Scientist: The target is a SpoVG family protein from Acidobacteriota, and the binder is a nanobody.

Target sequence: MQTTTQGDTLIVKISPNDAGNPPGKLADAELHFAEGPLSGLKMIGFAIWERRGGGGRNVTFPARQYSVNGERRSFALLRPIVDTNAQERVRDLILQAYAVHEAAL

Starting nanobody: QGQLVESGGGLVQPGGSLRLSCADAGSSLGYSVSAWYRQAPGKERELVARISRSGSTEYADFVKGRFTISRDNAKSTLYLQMNSLKPEDTAMYYCARFNVTGTIIIIYWGQGTRVTVSA

Modelled complex:
Amino acid sequence: MQTTTQGDTLIVKISPNDAGNPPGKLADAELHFAEGPLSGLKMIGFAIWERRGGGGRNVTFPARQYSVNGERRSFALLRPIVDTNAQERVRDLILQAYAVHEAAL
Amino acid sequence: QGQLVESGGGLVQPGGSLRLSCADAGSSLGYSVSAWYRQAPGKERELVARISRSGSTEYADFVKGRFTISRDNAKSTLYLQMNSLKPEDTAMYYCARFNVTGTIIIIYWGQGTRVTVSA
Repeated sequence: MQTTTQGDTLIVKISPNDAGNPPGKLADAELHFAEGPLSGLKMIGFAIWERRGGGGRNVTFPARQYSVNGERRSFALLRPIVDTNAQERVRDLILQAYAVHEAAL
Repeated sequence: QGQLVESGGGLVQPGGSLRLSCADAGSSLGYSVSAWYRQAPGKERELVARISRSGSTEYADFVKGRFTISRDNAKSTLYLQMNSLKPEDTAMYYCARFNVTGTIIIIYWGQGTRVTVSA
């Protein structure tokens, strides 16, 4: 059997924060799904941030806010099932897309 | 379009060389950036090298001059020349190509080619 698995296509939309508000936000980001059962859908609400003091960049995930015993909490809407590093893979992907966006300017 | 096929992986001794190729089965040379990534067992996928449309290159620190990214636009093919290979370079190597249209970045991934560096 010589069936070859094709590679995946992922689409990232980068919306730069040219106005500079809030401070430290470089861009908003969305993941658009091109293949599989989620094809034609997108996940919005990612943001890309510059860390203070030259600590690099980070990505915040879309999150739901809620309260437990009066304490405010949040949790990301895109969460690992088993692999605790799964979010890091998405973060790195979005950061790479942002770096590519900058290089293409 | 966006259908990427890597080749050139294999088993090689430490200090040896391999040349990886990534062919685009589609017809387009419209990619804004092309890159090689790698993923060792139990580790996250990491950038190895990147080349822009203008020819500007960027390499990960661990490369230390051992690898060279290049492309042949006439053949729509991306290359990674890997010299002075170390056991630590053992990984799946993935081709990635990026199209940038305004605010949209489209990322195409290949299925990978395995590189094993062992005595």

Where does the nanobody sit?

Colleague: Against a strand and a helix. Its CDR3 loop pairs backbone to backbone with target Asp8 through Ile14, while its side chains meet the helix from target Leu93 to Ala104. Numbering is sequential along each chain, without an antibody scheme. All structures and binding changes here are computed predictions, not laboratory measurements. Each design is compared with its parent, the best so far.

Scientist: Binder Phe98, in CDR3, rests on target Val100. What does Phe98→Lys do?

Colleague: The modelled interaction gets much weaker. No reliable pose emerges, so the new contacts are unknown, but a charged, flexible side chain is probably a poor partner for valine's hydrocarbon surface.

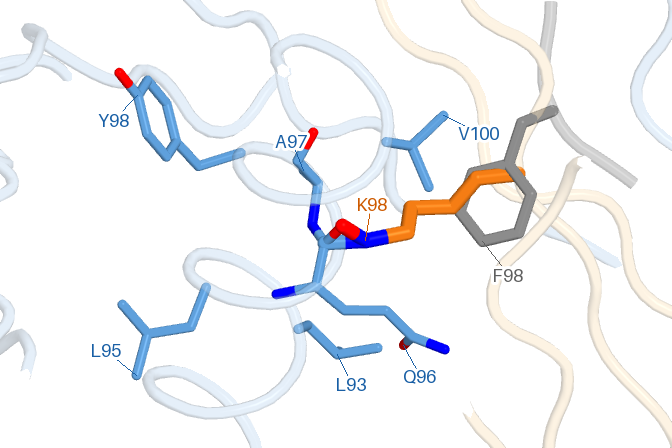
Binder Phe98→Lys near target Gln96, Ala97 and Val100, with the old side chain gray, the new one orange and target residues blue. Dashes in these pictures mark polar contacts in a single prediction; the text counts only contacts that most of the models share.

Scientist: And Phe98→Val, which keeps the residue facing target Val100 hydrophobic?

Colleague: That weakens the predicted interaction too, again leaving the pose uncertain. Hydrophobicity alone seems insufficient; valine lacks the ring's reach and broad face.

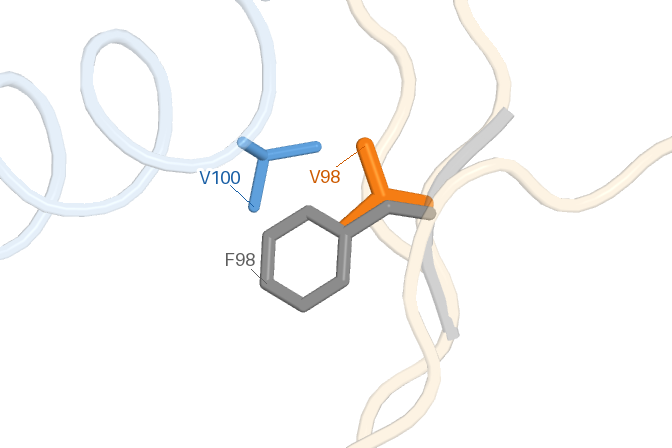
Binder Phe98→Val laid onto the parent's pose, beside target Val100.

Scientist: Binder Val33, in CDR1, also touches target Val100. How does Val33→Leu fare?

Colleague: The modelled interaction is about the same, so the parent stays. Leucine keeps that contact, and binder Phe98 gains one with target Gln96. There appears to be room for an extra carbon, but little reward.

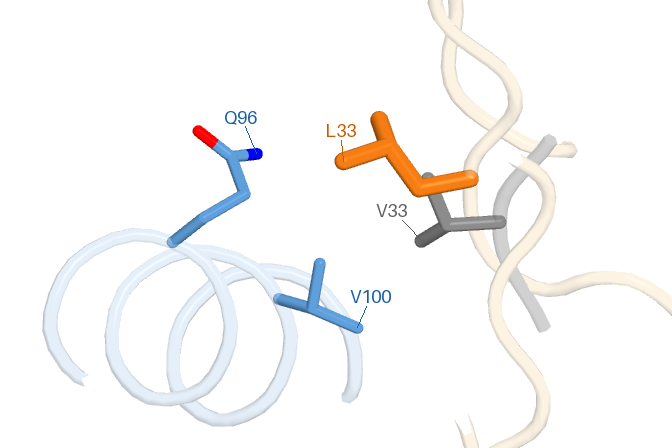
Binder Val33→Leu with target Gln96 and Val100.

Scientist: In CDR3, Ile105 pairs with the backbone of target Val12 and lies against target Ile14 and Ala97. What about Ile105→Thr?

Colleague: The interaction is predicted to weaken, and the nanobody cannot be placed with confidence. Threonine keeps the branched shape, but its hydroxyl probably suits this oily space between strand and helix poorly.

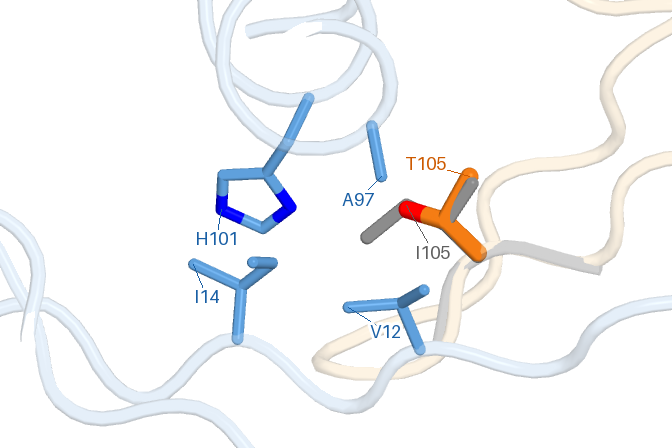
Binder Ile105→Thr among target Val12, Ile14, Ala97 and His101.

Scientist: Nearby, binder Thr103 touches target Lys13 and makes a backbone hydrogen bond with target Ile14. What follows from Thr103→Gly?

Colleague: The modelled interaction gets stronger, and this design becomes the parent. Glycine gives up the Lys13 contact but keeps the backbone bond. The pose shifts, bringing binder Val33 against target Ala103 and Ala104, and binder Ser52 against target Ala103. Removing the side chain may let the nanobody settle toward the helix's end.

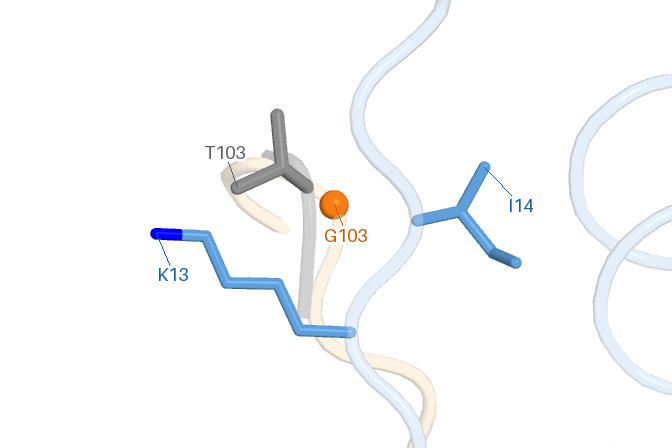
Binder Thr103→Gly beside target Lys13 and Ile14.

Scientist: Its CDR3 neighbour Ile104 leans on target Lys13. What happens with Ile104→Gln?

Colleague: The predicted interaction weakens. Glutamine contacts target Ile11 instead. Isoleucine favors an extended backbone and can cover lysine's hydrocarbon stem, and either property could be what is missed.

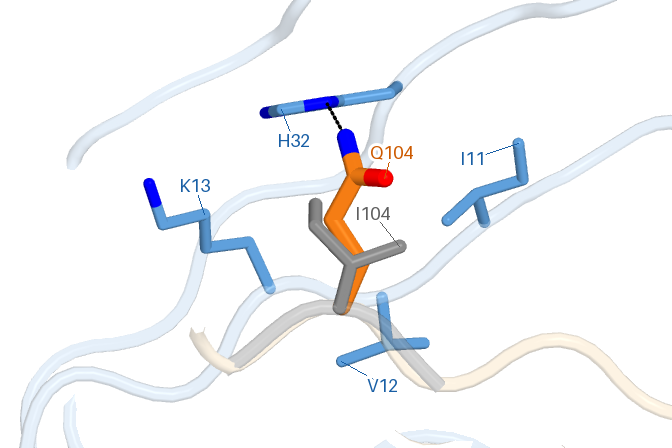
Binder Ile104→Gln with target Ile11, Val12, Lys13 and His32.

Scientist: Now take Ser52→Thr/Ile105→Val/Ile107→Ala. In the parent, CDR2's Ser52 touches target Ala103. Binder Ile105 contacts target Met1, Ala97 and Val100 and pairs with the backbones of Gln2 and Val12, while binder Ile107 touches target Gln2.

Colleague: The modelled interaction becomes much stronger, and all three substitutions pass into the new parent. Thr52 still meets target Ala103. Val105 keeps target Val12, Ala97 and Val100 but leaves the target's N-terminus, and Ala107 only grazes target Asp8. Binder Val100 also gains a contact with target His101. Smaller CDR3 side chains may seat the loop better, though no single substitution can be credited.

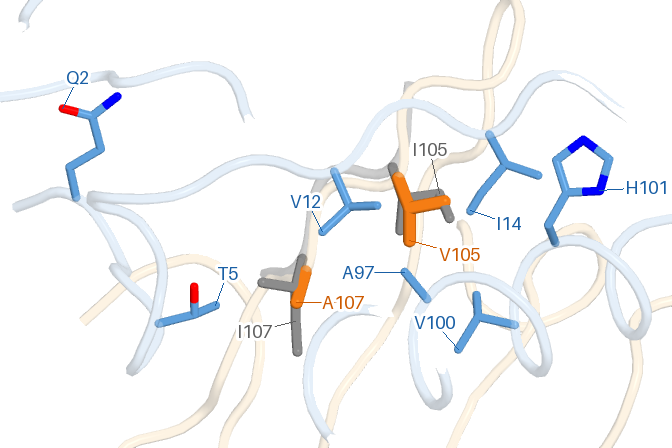
Binder Ile105→Val/Ile107→Ala with target Gln2, Val12, Ala97, Val100 and His101.

Scientist: The binder's own Val100, in CDR3, now sits against target His101 and Ala104. What does Val100→Gln give?

Colleague: A much weaker modelled interaction. Glutamine hydrogen-bonds to His101 and still touches Ala104, but the pose shifts. Binder Val33 and Thr52 lose the helix's end, and binder Glu44 approaches target Asp92, a like charge. New contacts with target Leu10 and Ile11 apparently cannot compensate. A compact nonpolar residue seems to fit better here.

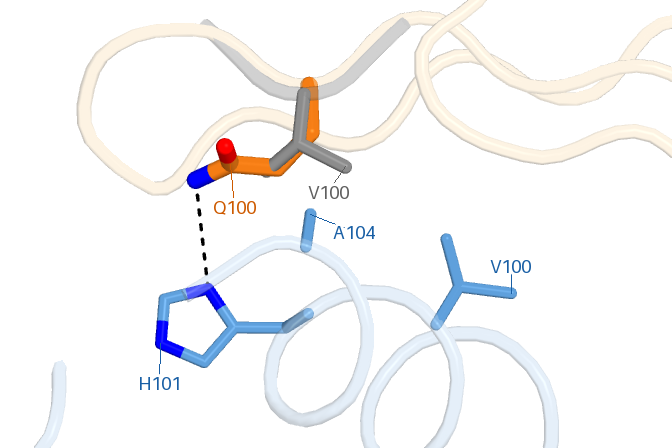
Binder Val100→Gln against target Val100, His101 and Ala104.

Scientist: What about Arg50→Tyr/Thr52→Tyr/Gly102→Lys? In CDR2, Arg50 only brushes target Ala99, Val100 and Ala103, and Thr52 rests on that Ala103. In CDR3, Gly102 hardly reaches target Lys13.

Colleague: Together they weaken the predicted interaction greatly. Tyr50 meets target Val100, Tyr52 meets target Ala103, and Lys102 remains marginal. The pose moves, and binder Arg53 loses its backbone hydrogen bond with target Ala103. Bulky rings might displace CDR2, but the three effects cannot be separated.

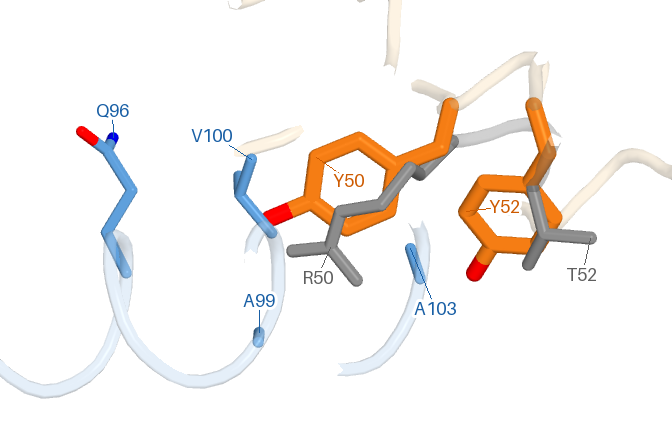
Binder Arg50→Tyr/Thr52→Tyr with target Gln96, Ala99, Val100 and Ala103.

Scientist: Binder Gly103 has just its backbone bond to target Ile14. How does Gly103→Leu compare?

Colleague: The modelled interaction is far weaker. Leucine keeps the bond and adds contact with target Lys13, but the nanobody shifts. Despite gains at target Ile11 and His101, binder Val33 and Thr52 leave the helix's end, and binder Glu44 nears the similarly negative target Glu88. The local gain seems to cost more elsewhere.

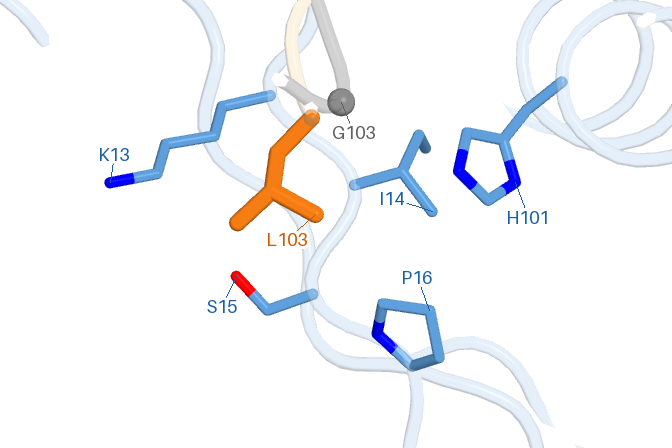
Binder Gly103→Leu with target Lys13, Ile14, Ser15, Pro16 and His101.

Scientist: And Gly103→Ser, a much smaller side chain at that same backbone contact?

Colleague: It also leaves the predicted interaction much weaker. Serine keeps the pairing, touches target Lys13 and adds a hydrogen bond to the backbone of target Ile14. Yet the pose shifts, the same helix contacts disappear, and binder Glu44 approaches target Asp92. Threonine, leucine and serine all touch Lys13 in poses lacking those contacts, suggesting that even a small side chain interferes.

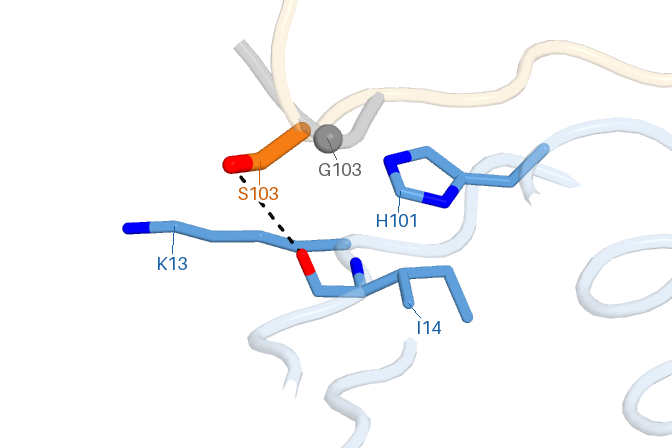
Binder Gly103→Ser beside target Lys13, Ile14 and His101.

Scientist: Consider Thr52→Val/Phe98→Thr/Val100→Asn. These binder residues respectively touch target Ala103, target Val100, and target His101 with Ala104.

Colleague: The modelled interaction weakens sharply, with no dependable pose. Two hydrophobic contacts to the helix become polar at once, a plausible cause, although the contribution of each substitution is unknown.

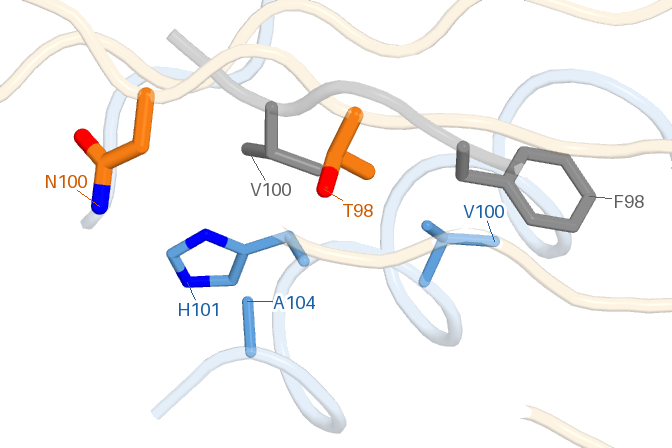
Binder Phe98→Thr/Val100→Asn with target Val100, His101 and Ala104.

Scientist: What if the binder's ring on target Val100 gains a hydroxyl, through Phe98→Tyr?

Colleague: The predicted interaction is essentially unchanged, and the parent keeps phenylalanine. Tyrosine makes the same contact, which suggests that the shared ring does the work and the hydroxyl adds little.

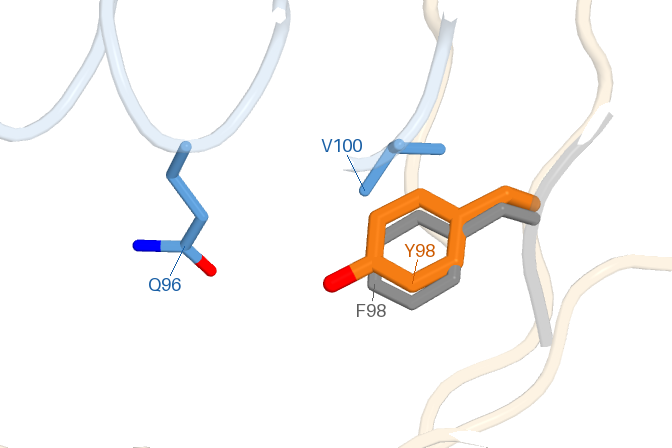
Binder Phe98→Tyr beside target Gln96 and Val100.

Scientist: Binder Val105 pairs with target Val12 and nestles against target Ala97 and Val100. What does Val105→Leu do?

Colleague: It makes the modelled interaction much weaker. The nanobody adopts a different pose, with Leu105 bonding to the backbone of target Ile14 instead and touching target Ile14, Ala97, Val100 and His101. Valine and isoleucine branch next to the backbone, which may help keep the strands aligned. Given threonine's result, the position probably needs both that branching and a nonpolar surface.

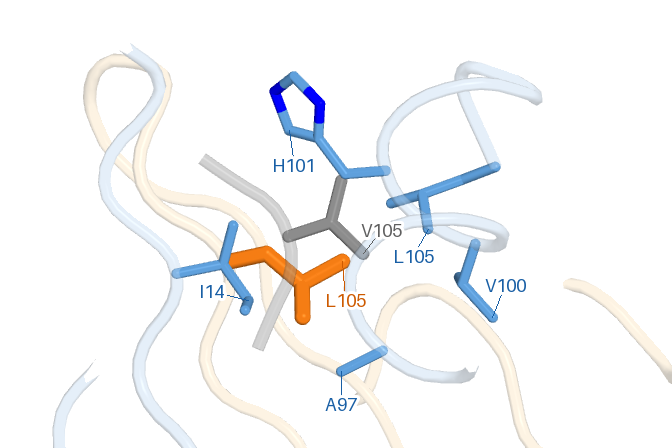
Binder Val105→Leu, with the parent laid onto the new pose, near target Ile14, Ala97, Val100 and His101.

Scientist: Back at the binder's ring against target Val100, how does Phe98→Leu fare?

Colleague: The interaction is predicted to be far weaker, and no pose is trustworthy. Leucine is sizeable and hydrophobic, yet only tyrosine has matched phenylalanine, so a flat aromatic face is likely what matters.

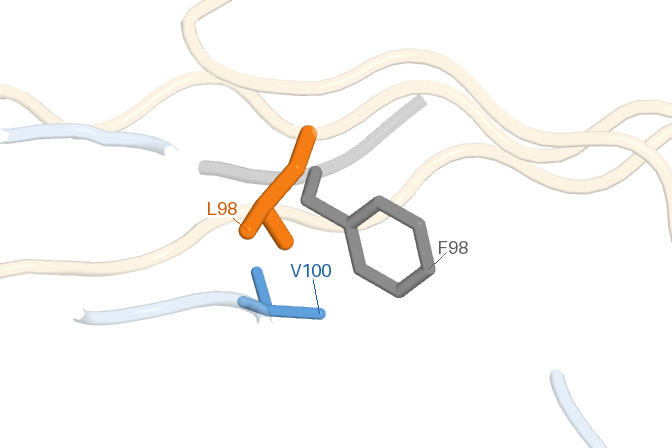
Binder Phe98→Leu laid onto the parent's pose, beside target Val100.

Scientist: And Val100→Phe, where the binder meets target His101 and Ala104?

Colleague: The modelled interaction gets much weaker. The placement is too uncertain to read contacts from, but the ring may be too large. Glutamine is also longer than valine, so both results fit a tight space against the helix.

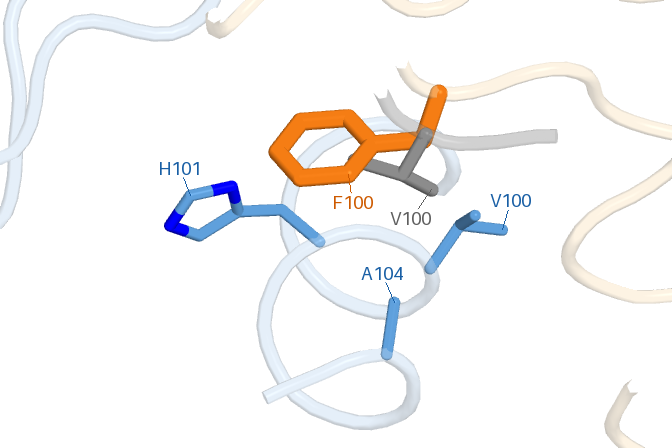
Binder Val100→Phe with target Val100, His101 and Ala104.

Scientist: Binder Tyr108, in CDR3, has no consistent target contact in the parent. What comes of Tyr108→Phe?

Colleague: The predicted interaction holds about level, so tyrosine stays. Phenylalanine touches target Thr5, but neither that peripheral contact nor the missing hydroxyl appears to matter much.

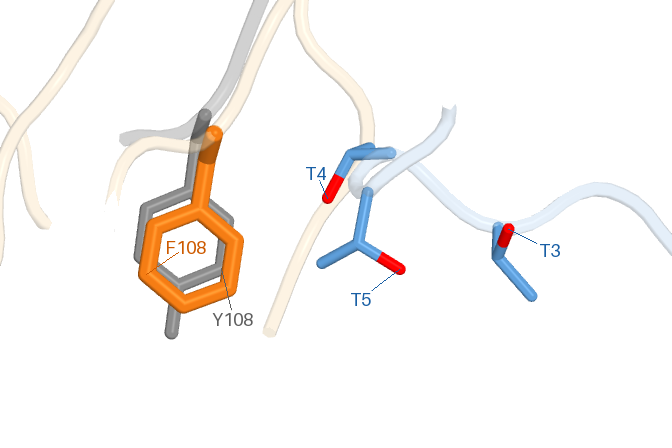
Binder Tyr108→Phe near target Thr3, Thr4 and Thr5.

Scientist: Which design is best overall?

Colleague: The one carrying Ser52→Thr/Thr103→Gly/Ile105→Val/Ile107→Ala. Its modelled interaction is much stronger than the starting nanobody's, and its interface is predicted with confidence.

Its sequence: QGQLVESGGGLVQPGGSLRLSCADAGSSLGYSVSAWYRQAPGKERELVARITRSGSTEYADFVKGRFTISRDNAKSTLYLQMNSLKPEDTAMYYCARFNVTGGIVIAYWGQGTRVTVSA

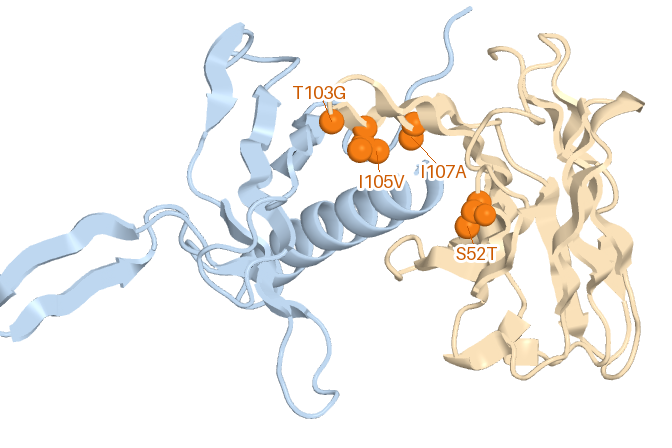
The whole final complex, with the target pale blue, the binder pale orange and side chains that differ from the start as orange spheres.

Scientist: So what does this target want from a binder?

Colleague: The predictions favor holding the strand and the helix's end together. Along the strand, they favor glycine at binder position 103, bonded to the backbone of target Ile14; isoleucine at 104, against target Lys13; and a nonpolar, beta-branched residue such as valine at 105, pairing with target Val12 while touching the helix. Alanine at binder 107 and threonine at 52 fit too, though their benefit is only seen in combination.

On the helix, the predictions favor phenylalanine or tyrosine at binder 98 over target Val100, and compact valine at binder 100 against target His101 and Ala104. Binder Val33, Thr52 and Arg53 hold the end around target Ala103 and Ala104, with Arg53 hydrogen-bonding to their backbone.

In the binder, they argue against losing the ring at 98, longer side chains at 100, any side chain at 103, glutamine at 104, and threonine or leucine at 105. An added contact or hydrogen bond is not expected to help if the nanobody loses the helix's end in making it.